Researcher: The target is a jacalin-type lectin domain-containing protein from Sordariales, and the binder is an 82-residue minibinder.

Target sequence: MRFSPTLLLLSLTTLATAAIWPQSFWASTHQIGGSGGTPFTLVAEYGTYVQRIRFCWNDNYLRGIRLTYRNGVQVVTGREEGSCNSYTLNEAKTELIRSMTLWGDGKGSKAGRVKFVTSLGVTYDVGKKDTNGQESFQMDVGSGVLLGFIGRSGLDIDKLSPVFLRSGL

Starting binder: SKEELIKKISEEFDKALDEVAKEVLKTKDKDEILPESDSTEEIFEKYKKELDPETAAELDKIKLEIILKKHDEIMKALEAQQ

In silico complex, binder last:
Amino acid sequence: MRFSPTLLLLSLTTLATAAIWPQSFWASTHQIGGSGGTPFTLVAEYGTYVQRIRFCWNDNYLRGIRLTYRNGVQVVTGREEGSCNSYTLNEAKTELIRSMTLWGDGKGSKAGRVKFVTSLGVTYDVGKKDTNGQESFQMDVGSGVLLGFIGRSGLDIDKLSPVFLRSGL
Amino acid sequence: SKEELIKKISEEFDKALDEVAKEVLKTKDKDEILPESDSTEEIFEKYKKELDPETAAELDKIKLEIILKKHDEIMKALEAQQ
Repeated sequence: MRFSPTLLLLSLTTLATAAIWPQSFWASTHQIGGSGGTPFTLVAEYGTYVQRIRFCWNDNYLRGIRLTYRNGVQVVTGREEGSCNSYTLNEAKTELIRSMTLWGDGKGSKAGRVKFVTSLGVTYDVGKKDTNGQESFQMDVGSGVLLGFIGRSGLDIDKLSPVFLRSGL
Repeated sequence: SKEELIKKISEEFDKALDEVAKEVLKTKDKDEILPESDSTEEIFEKYKKELDPETAAELDKIKLEIILKKHDEIMKALEAQQ
């Protein structure tokens, strides 16, 4: 029953508290890291997507993530401590993410490194510098539209996957 | 012309997404994971390799607009089925 008078009032209330993109619209996810921390979901509200990405890290693993969505909302998980770098996707040039690889920390306990390449040929590559032989995964970037990240965090980023909007519907 | 080429590519992409949307609407109300259509990205990749950077960027903008519009159409149609 979608349009009863009661459901209409609930629908108006639901529209005021926007929901995130449904999982059925997500490209496949693959979480890398360990079992520490607590679950987080930093996925955009339906209708918007990530414009700016900031990771912070130390020599051993990722520490924190800040995202800015195109509607101006900012969200953070972990701690913004250590070395940090930000990248703003160019809206005027429709900059999308072409590829993304994540690595663990080499001990199975945390996310260690993130690298992505954009449709404008820009490379963003941060985190643990020595990742030879570490578990890595080349993520399904779908349409190239980044919706956010899911995983586990606490003082650090314990487990991480990007969430992309799927290219096929 | 450039405008005609962009129009043809956009229509081909839109048509491919319409076929995927039909399949999604058959199964979405069961909370199943949606199938990924490989052909949608291939359409744009087929043409982008041969275009100047400005035209390729315009195709990226059109691709984004179409994808967002189609997801919204599917969401509305599924809500109408409920």

Where is the site?

Modeller: Mostly on target loops, including Trp21, Pro22, Tyr46, Thr94, Asp140 and the tail from Leu165 to Leu169, plus the helical stretch from Gln23 to Phe25. All structures and binding effects here are computed, so they are plausible guesses rather than measurements.

Researcher: Does the binder mutant Ser37→Leu/Gln81→Arg improve complementarity?

Modeller: No, predicted binding worsens. Ser37, in the binder's loop, only grazes target Ser167 and Gly168, and Gln81 in helix 3 has no lasting contact. The mutant cannot be placed reliably, which those contacts don't explain. The start remains the incumbent, the best design so far, on which each mutant is built.

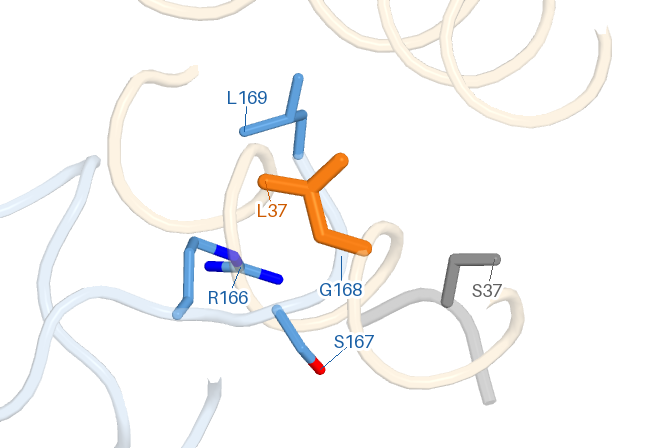
Ser37→Leu overlaid on the earlier pose by target Arg166 to Leu169, with the old side chain gray, the new orange and the target blue. Only one of the repeated predictions is pictured each time, with dashes for its possible hydrogen bonds; some don't hold up in repeat predictions, and the text doesn't count them.

Researcher: Summarise the consequence of Val20→Ile/Leu64→Ala.

Modeller: Reduced predicted binding, with an uncertain pose. Val20 in helix 1 rests against target Gly168 and Leu169, and Leu64 in helix 3 against target Thr94. Isoleucine may crowd the tail, or alanine may leave a gap.

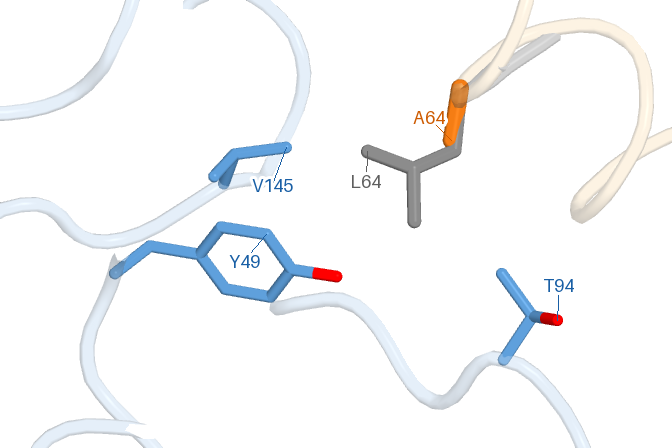
Leu64→Ala overlaid on the earlier pose, with target Tyr49, Thr94 and Val145.

Researcher: What's the verdict on Glu32→His/Glu41→His?

Modeller: Unfavourable, with weaker binding expected and no dependable pose. The binder's loop Glu32 skims target Ser24, while Glu41 in helix 2 skims target Gly142 and Ser167. Losing negative charge might matter, but such faint contacts say little.

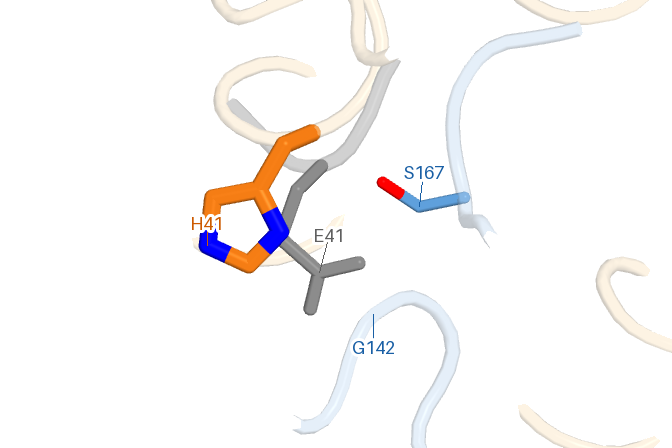
Glu41→His overlaid on the earlier pose, with target Gly142 and Ser167.

Researcher: Does Ser37→Asp strengthen binding?

Modeller: No, predicted binding stays about the same, so the incumbent stands. The aspartate finds no steady partner. Binder Lys61 gains contact with target Thr94, while binder Thr40 loses its hydrogen bond to the target's Ser167 backbone.

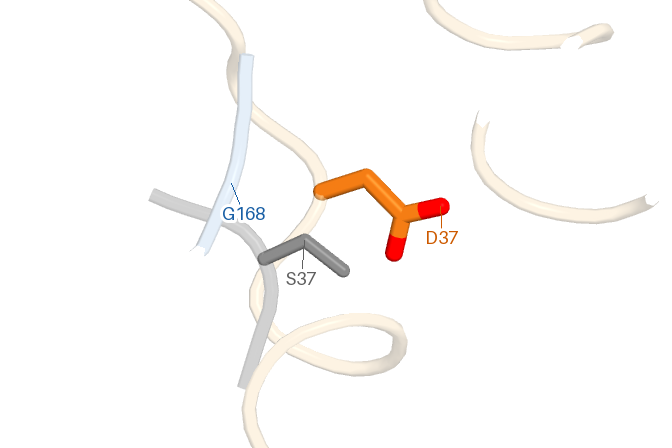
Ser37→Asp beside target Gly168.

Researcher: Should Ser37→Asp/Leu78→Trp be avoided?

Modeller: No, it boosts predicted binding and becomes the incumbent. Leu78 in helix 3 has no stable contact, whereas the larger tryptophan reaches target Phe25. Since Asp37 alone is neutral, this aromatic packing probably supplies the gain, despite lost hydrogen bonds to target Ser167.

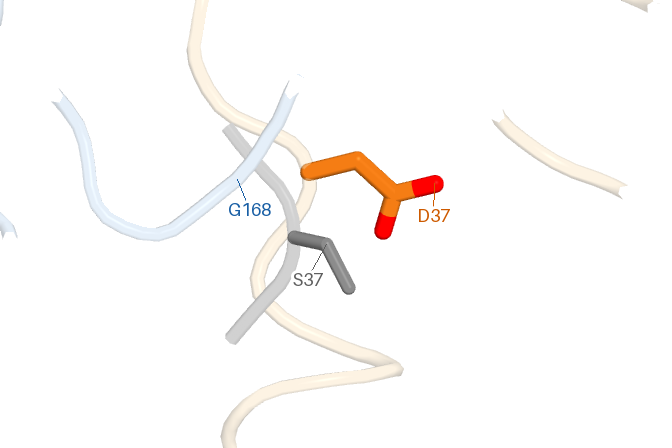
The Ser37→Asp mutation of this pair, with target Gly168.

Researcher: Does Val24→Asn/Ile67→Tyr improve the fit?

Modeller: No, predicted binding is far worse, and the pose is unresolved. Val24 in helix 1 touches target Leu169, and Ile67 in helix 3 touches target Ser167. Asparagine may weaken a hydrophobic contact, or tyrosine may be too bulky beside the tail.

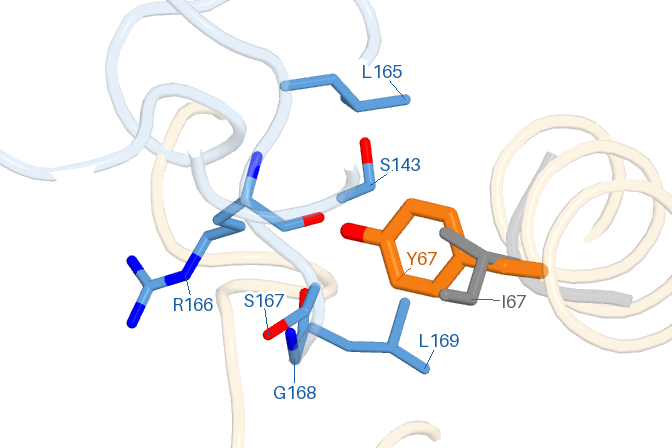
Ile67→Tyr overlaid on the earlier pose, with target Ser143 and Leu165 to Leu169.

Researcher: Sum up the effect of Glu36→Tyr/Lys70→Val.

Modeller: Greatly reduced predicted binding, without a reliable placement. The incumbent's loop Glu36 forms a salt bridge with target Arg166, though near the like-charged Asp140. Lys70 in helix 3 lies against target Leu169. Tyrosine cannot keep the bridge and valine has less reach, so either could contribute.

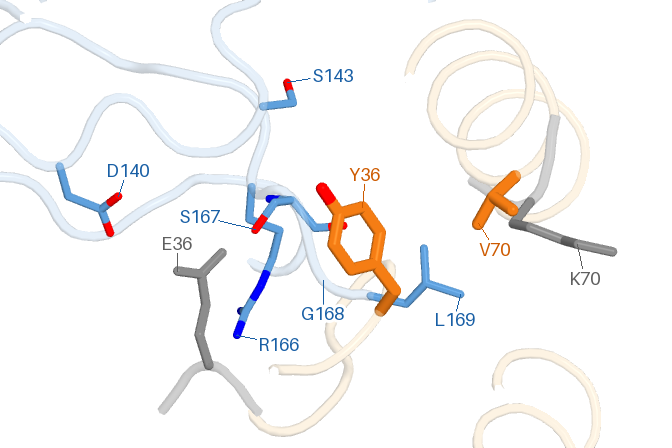
Glu36→Tyr/Lys70→Val overlaid on the earlier pose, with target Asp140, Arg166 and Leu169.

Researcher: What's the verdict on Lys30→Glu/Lys61→Arg?

Modeller: Neutral in the prediction, so neither is kept. Binder loop residue 30 loses contact with target Pro22 but still bonds to Ser24 through its own backbone, which needs no particular side chain. Arg61 in helix 3 leans more fully on target Thr94 than lysine does.

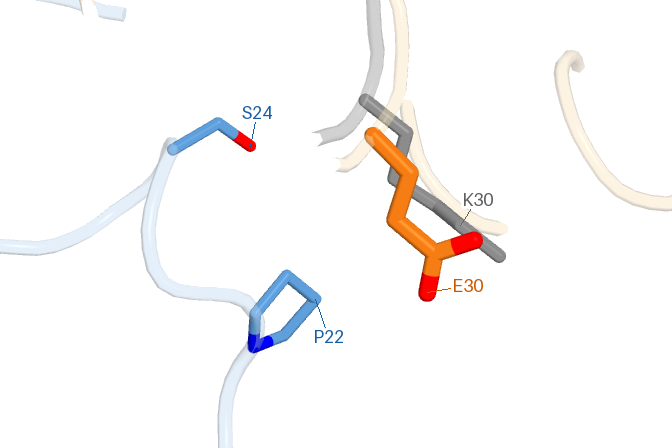
Lys30→Glu with target Pro22 and Ser24.

Researcher: Does Lys28→Phe/Leu64→Tyr strengthen binding?

Modeller: No, modelled binding gets weaker. At binder loop position 28, phenylalanine gains contact with target Phe25 but gives up hydrogen bonds to the Ser24 and Leu169 backbones. Binder Tyr64 adds target Thr94 to existing contacts with Leu96 and Val145. However, binder Trp78 loses Phe25, so Phe28 may be competing for that ring.

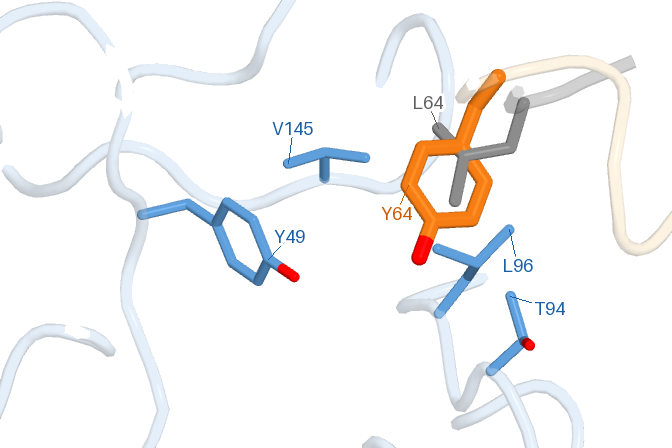
Leu64→Tyr with target Tyr49, Thr94, Leu96 and Val145.

Researcher: Should Glu36→Gln be avoided?

Modeller: No, predicted binding rises, making this the incumbent. The binder gives up its salt bridge with target Arg166, but the neutral amide hydrogen-bonds to target Asp140. Replacing repulsion between two acids with a bond plausibly explains the gain.

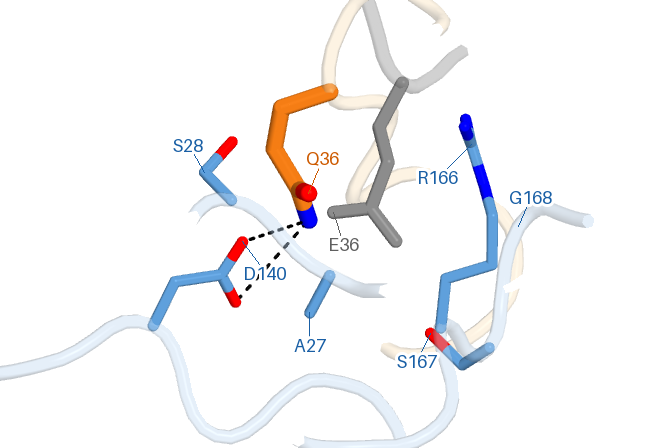
Glu36→Gln with target Ala27, Asp140, Arg166 and Ser167.

Researcher: Does Leu34→Trp/Asp72→Trp improve complementarity?

Modeller: No, computed binding worsens sharply, leaving no trustworthy pose. The binder's loop Leu34 meets target Ser24, and Asp72 in helix 3 hydrogen-bonds to target Tyr46 through both backbone and side chain. Losing that carboxylate, or adding bulk at either position, may be responsible.

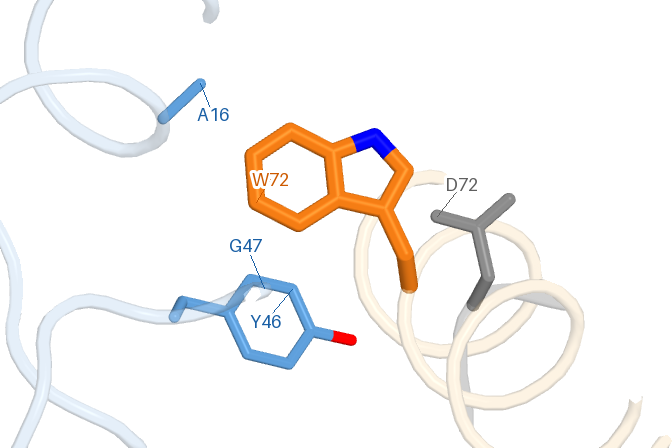
Asp72→Trp with target Ala16, Tyr46 and Gly47.

Researcher: Summarise the consequence of Val20→Asn/Ile67→Gln.

Modeller: Enhanced predicted binding, and both carry forward. Binder Ile67 merely rests on target Leu165 and Ser167, whereas glutamine hydrogen-bonds to the backbone of Arg166 and Gly168. Binder Asn20 keeps contact with target Leu169 but loses Gly168. An amide suits exposed backbone, though neither mutation is tested alone.

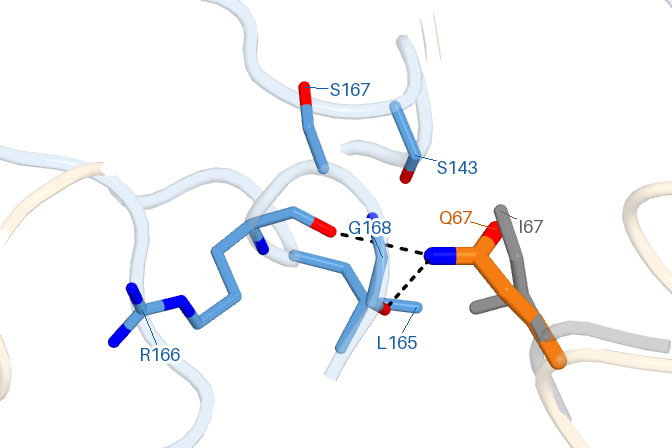
Ile67→Gln with target Ser143 and Leu165 to Gly168.

Researcher: What's the verdict on Glu32→Ala/Leu34→Met?

Modeller: Neutral, with predicted binding about unchanged, so the incumbent stays. Binder residue 32 still only brushes target Gln23 and Ser24. Methionine, hydrophobic like leucine, keeps the contacts with target Ser24 and Arg166.

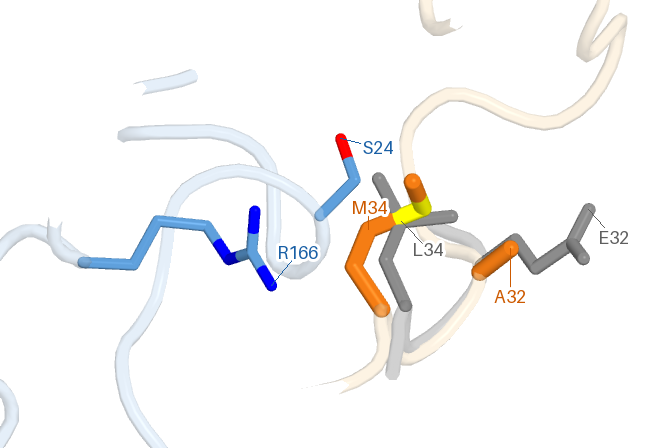
Glu32→Ala/Leu34→Met with target Ser24 and Arg166.

Researcher: Does Leu34→Tyr/Gln36→Glu strengthen binding?

Modeller: Yes, it is predicted to, and it becomes the incumbent. Binder Tyr34 leaves target Ser24, lies against Arg166 and Leu169, and hydrogen-bonds to both, to Arg166 through its own backbone. Binder Gln36 has only faint contacts by now; glutamate touches target Ala27 and Arg166 and bonds to the Ser167 backbone, although repulsion from Asp140 returns. The earlier preference for glutamine suggests tyrosine drives the gain, but the two may cooperate.

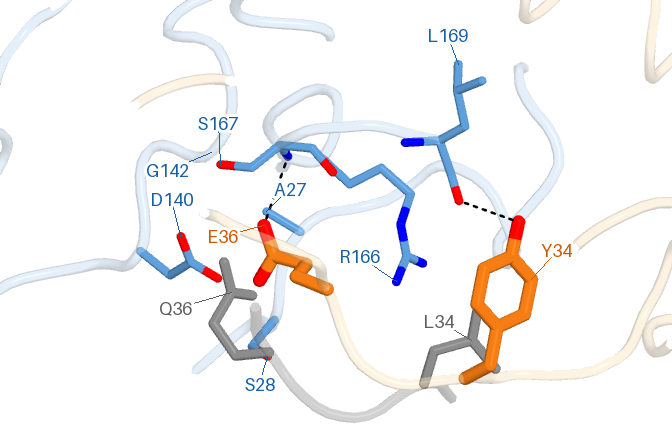
Leu34→Tyr/Gln36→Glu with target Ala27, Asp140, Arg166, Ser167 and Leu169.

Researcher: Should Leu17→Phe/Met75→Leu be avoided?

Modeller: Yes, expected binding drops steeply, and the placement becomes uncertain. Leu17 in helix 1 touches target Leu169, while Met75 in helix 3 nestles among target Pro22, Phe25 and Tyr46. Phenylalanine may crowd the tail, or branched leucine may fit less well than flexible methionine.

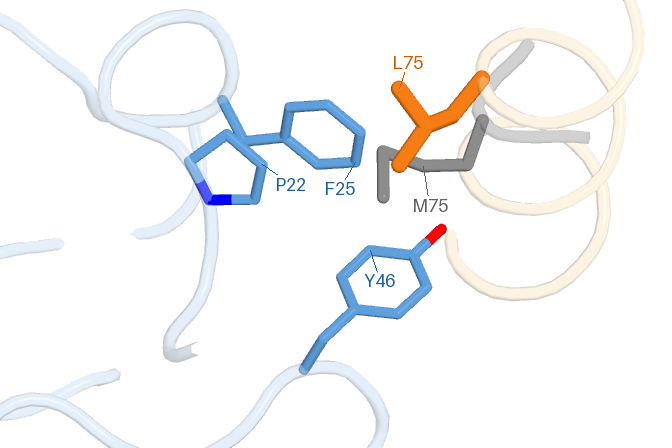
Met75→Leu overlaid on the earlier pose, with target Pro22, Phe25 and Tyr46.

Researcher: Does Leu17→Lys/Lys30→Ala improve the fit?

Modeller: No, predicted binding is much worse, with no convincing pose. Binder Lys30 now hardly reaches target Ser24, so the likelier cause, though not isolated, is a charge replacing binder Leu17 against the target's hydrophobic Leu169.

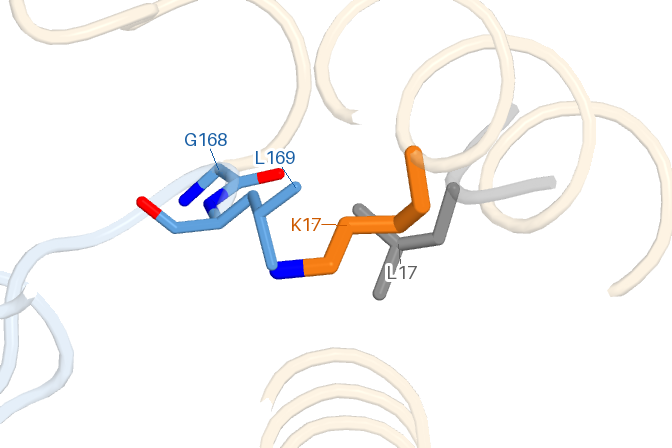
Leu17→Lys overlaid on the earlier pose, with target Gly168 and Leu169.

Researcher: Which design is best overall?

Modeller: The one carrying Val20→Asn/Leu34→Tyr/Ser37→Asp/Ile67→Gln/Leu78→Trp. It is predicted to bind far better than the start, with a confidently modelled interface.

Final binder: SKEELIKKISEEFDKALDENAKEVLKTKDKDEIYPEDDSTEEIFEKYKKELDPETAAELDKIKLEIQLKKHDEIMKAWEAQQ

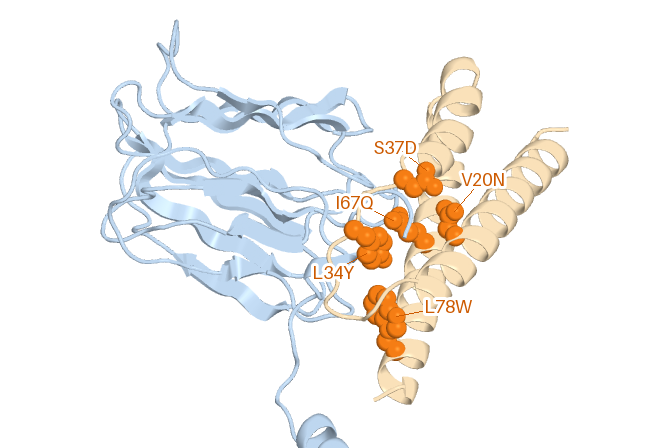
The final complex, with the target pale blue, the binder pale orange and side chains that differ from the start as orange spheres.

Researcher: What does this target want from a binder?

Modeller: The predictions favour surrounding the target's Leu169 while hydrogen-bonding to the tail's backbone. Binder Leu17, Asn20, Tyr34, Lys70, His71 and Ile74 supply the packing, and the polar groups of Tyr34, Glu36, Gln67 and His71 supply the bonds. Position 36 takes glutamine or glutamate, apparently depending on its neighbours.

They also favour hydrophobic cover around target Phe25, with a large aromatic at binder position 78 and methionine at 75, while binder Asp72 bonds to target Tyr46.

They disfavour mutants with charge or extra bulk at binder position 17, tyrosine at 36 or 67, phenylalanine at 28, tryptophan at 34 and 72, or leucine at 75. Those warnings all come from paired mutations, so the blame on any one residue is tentative.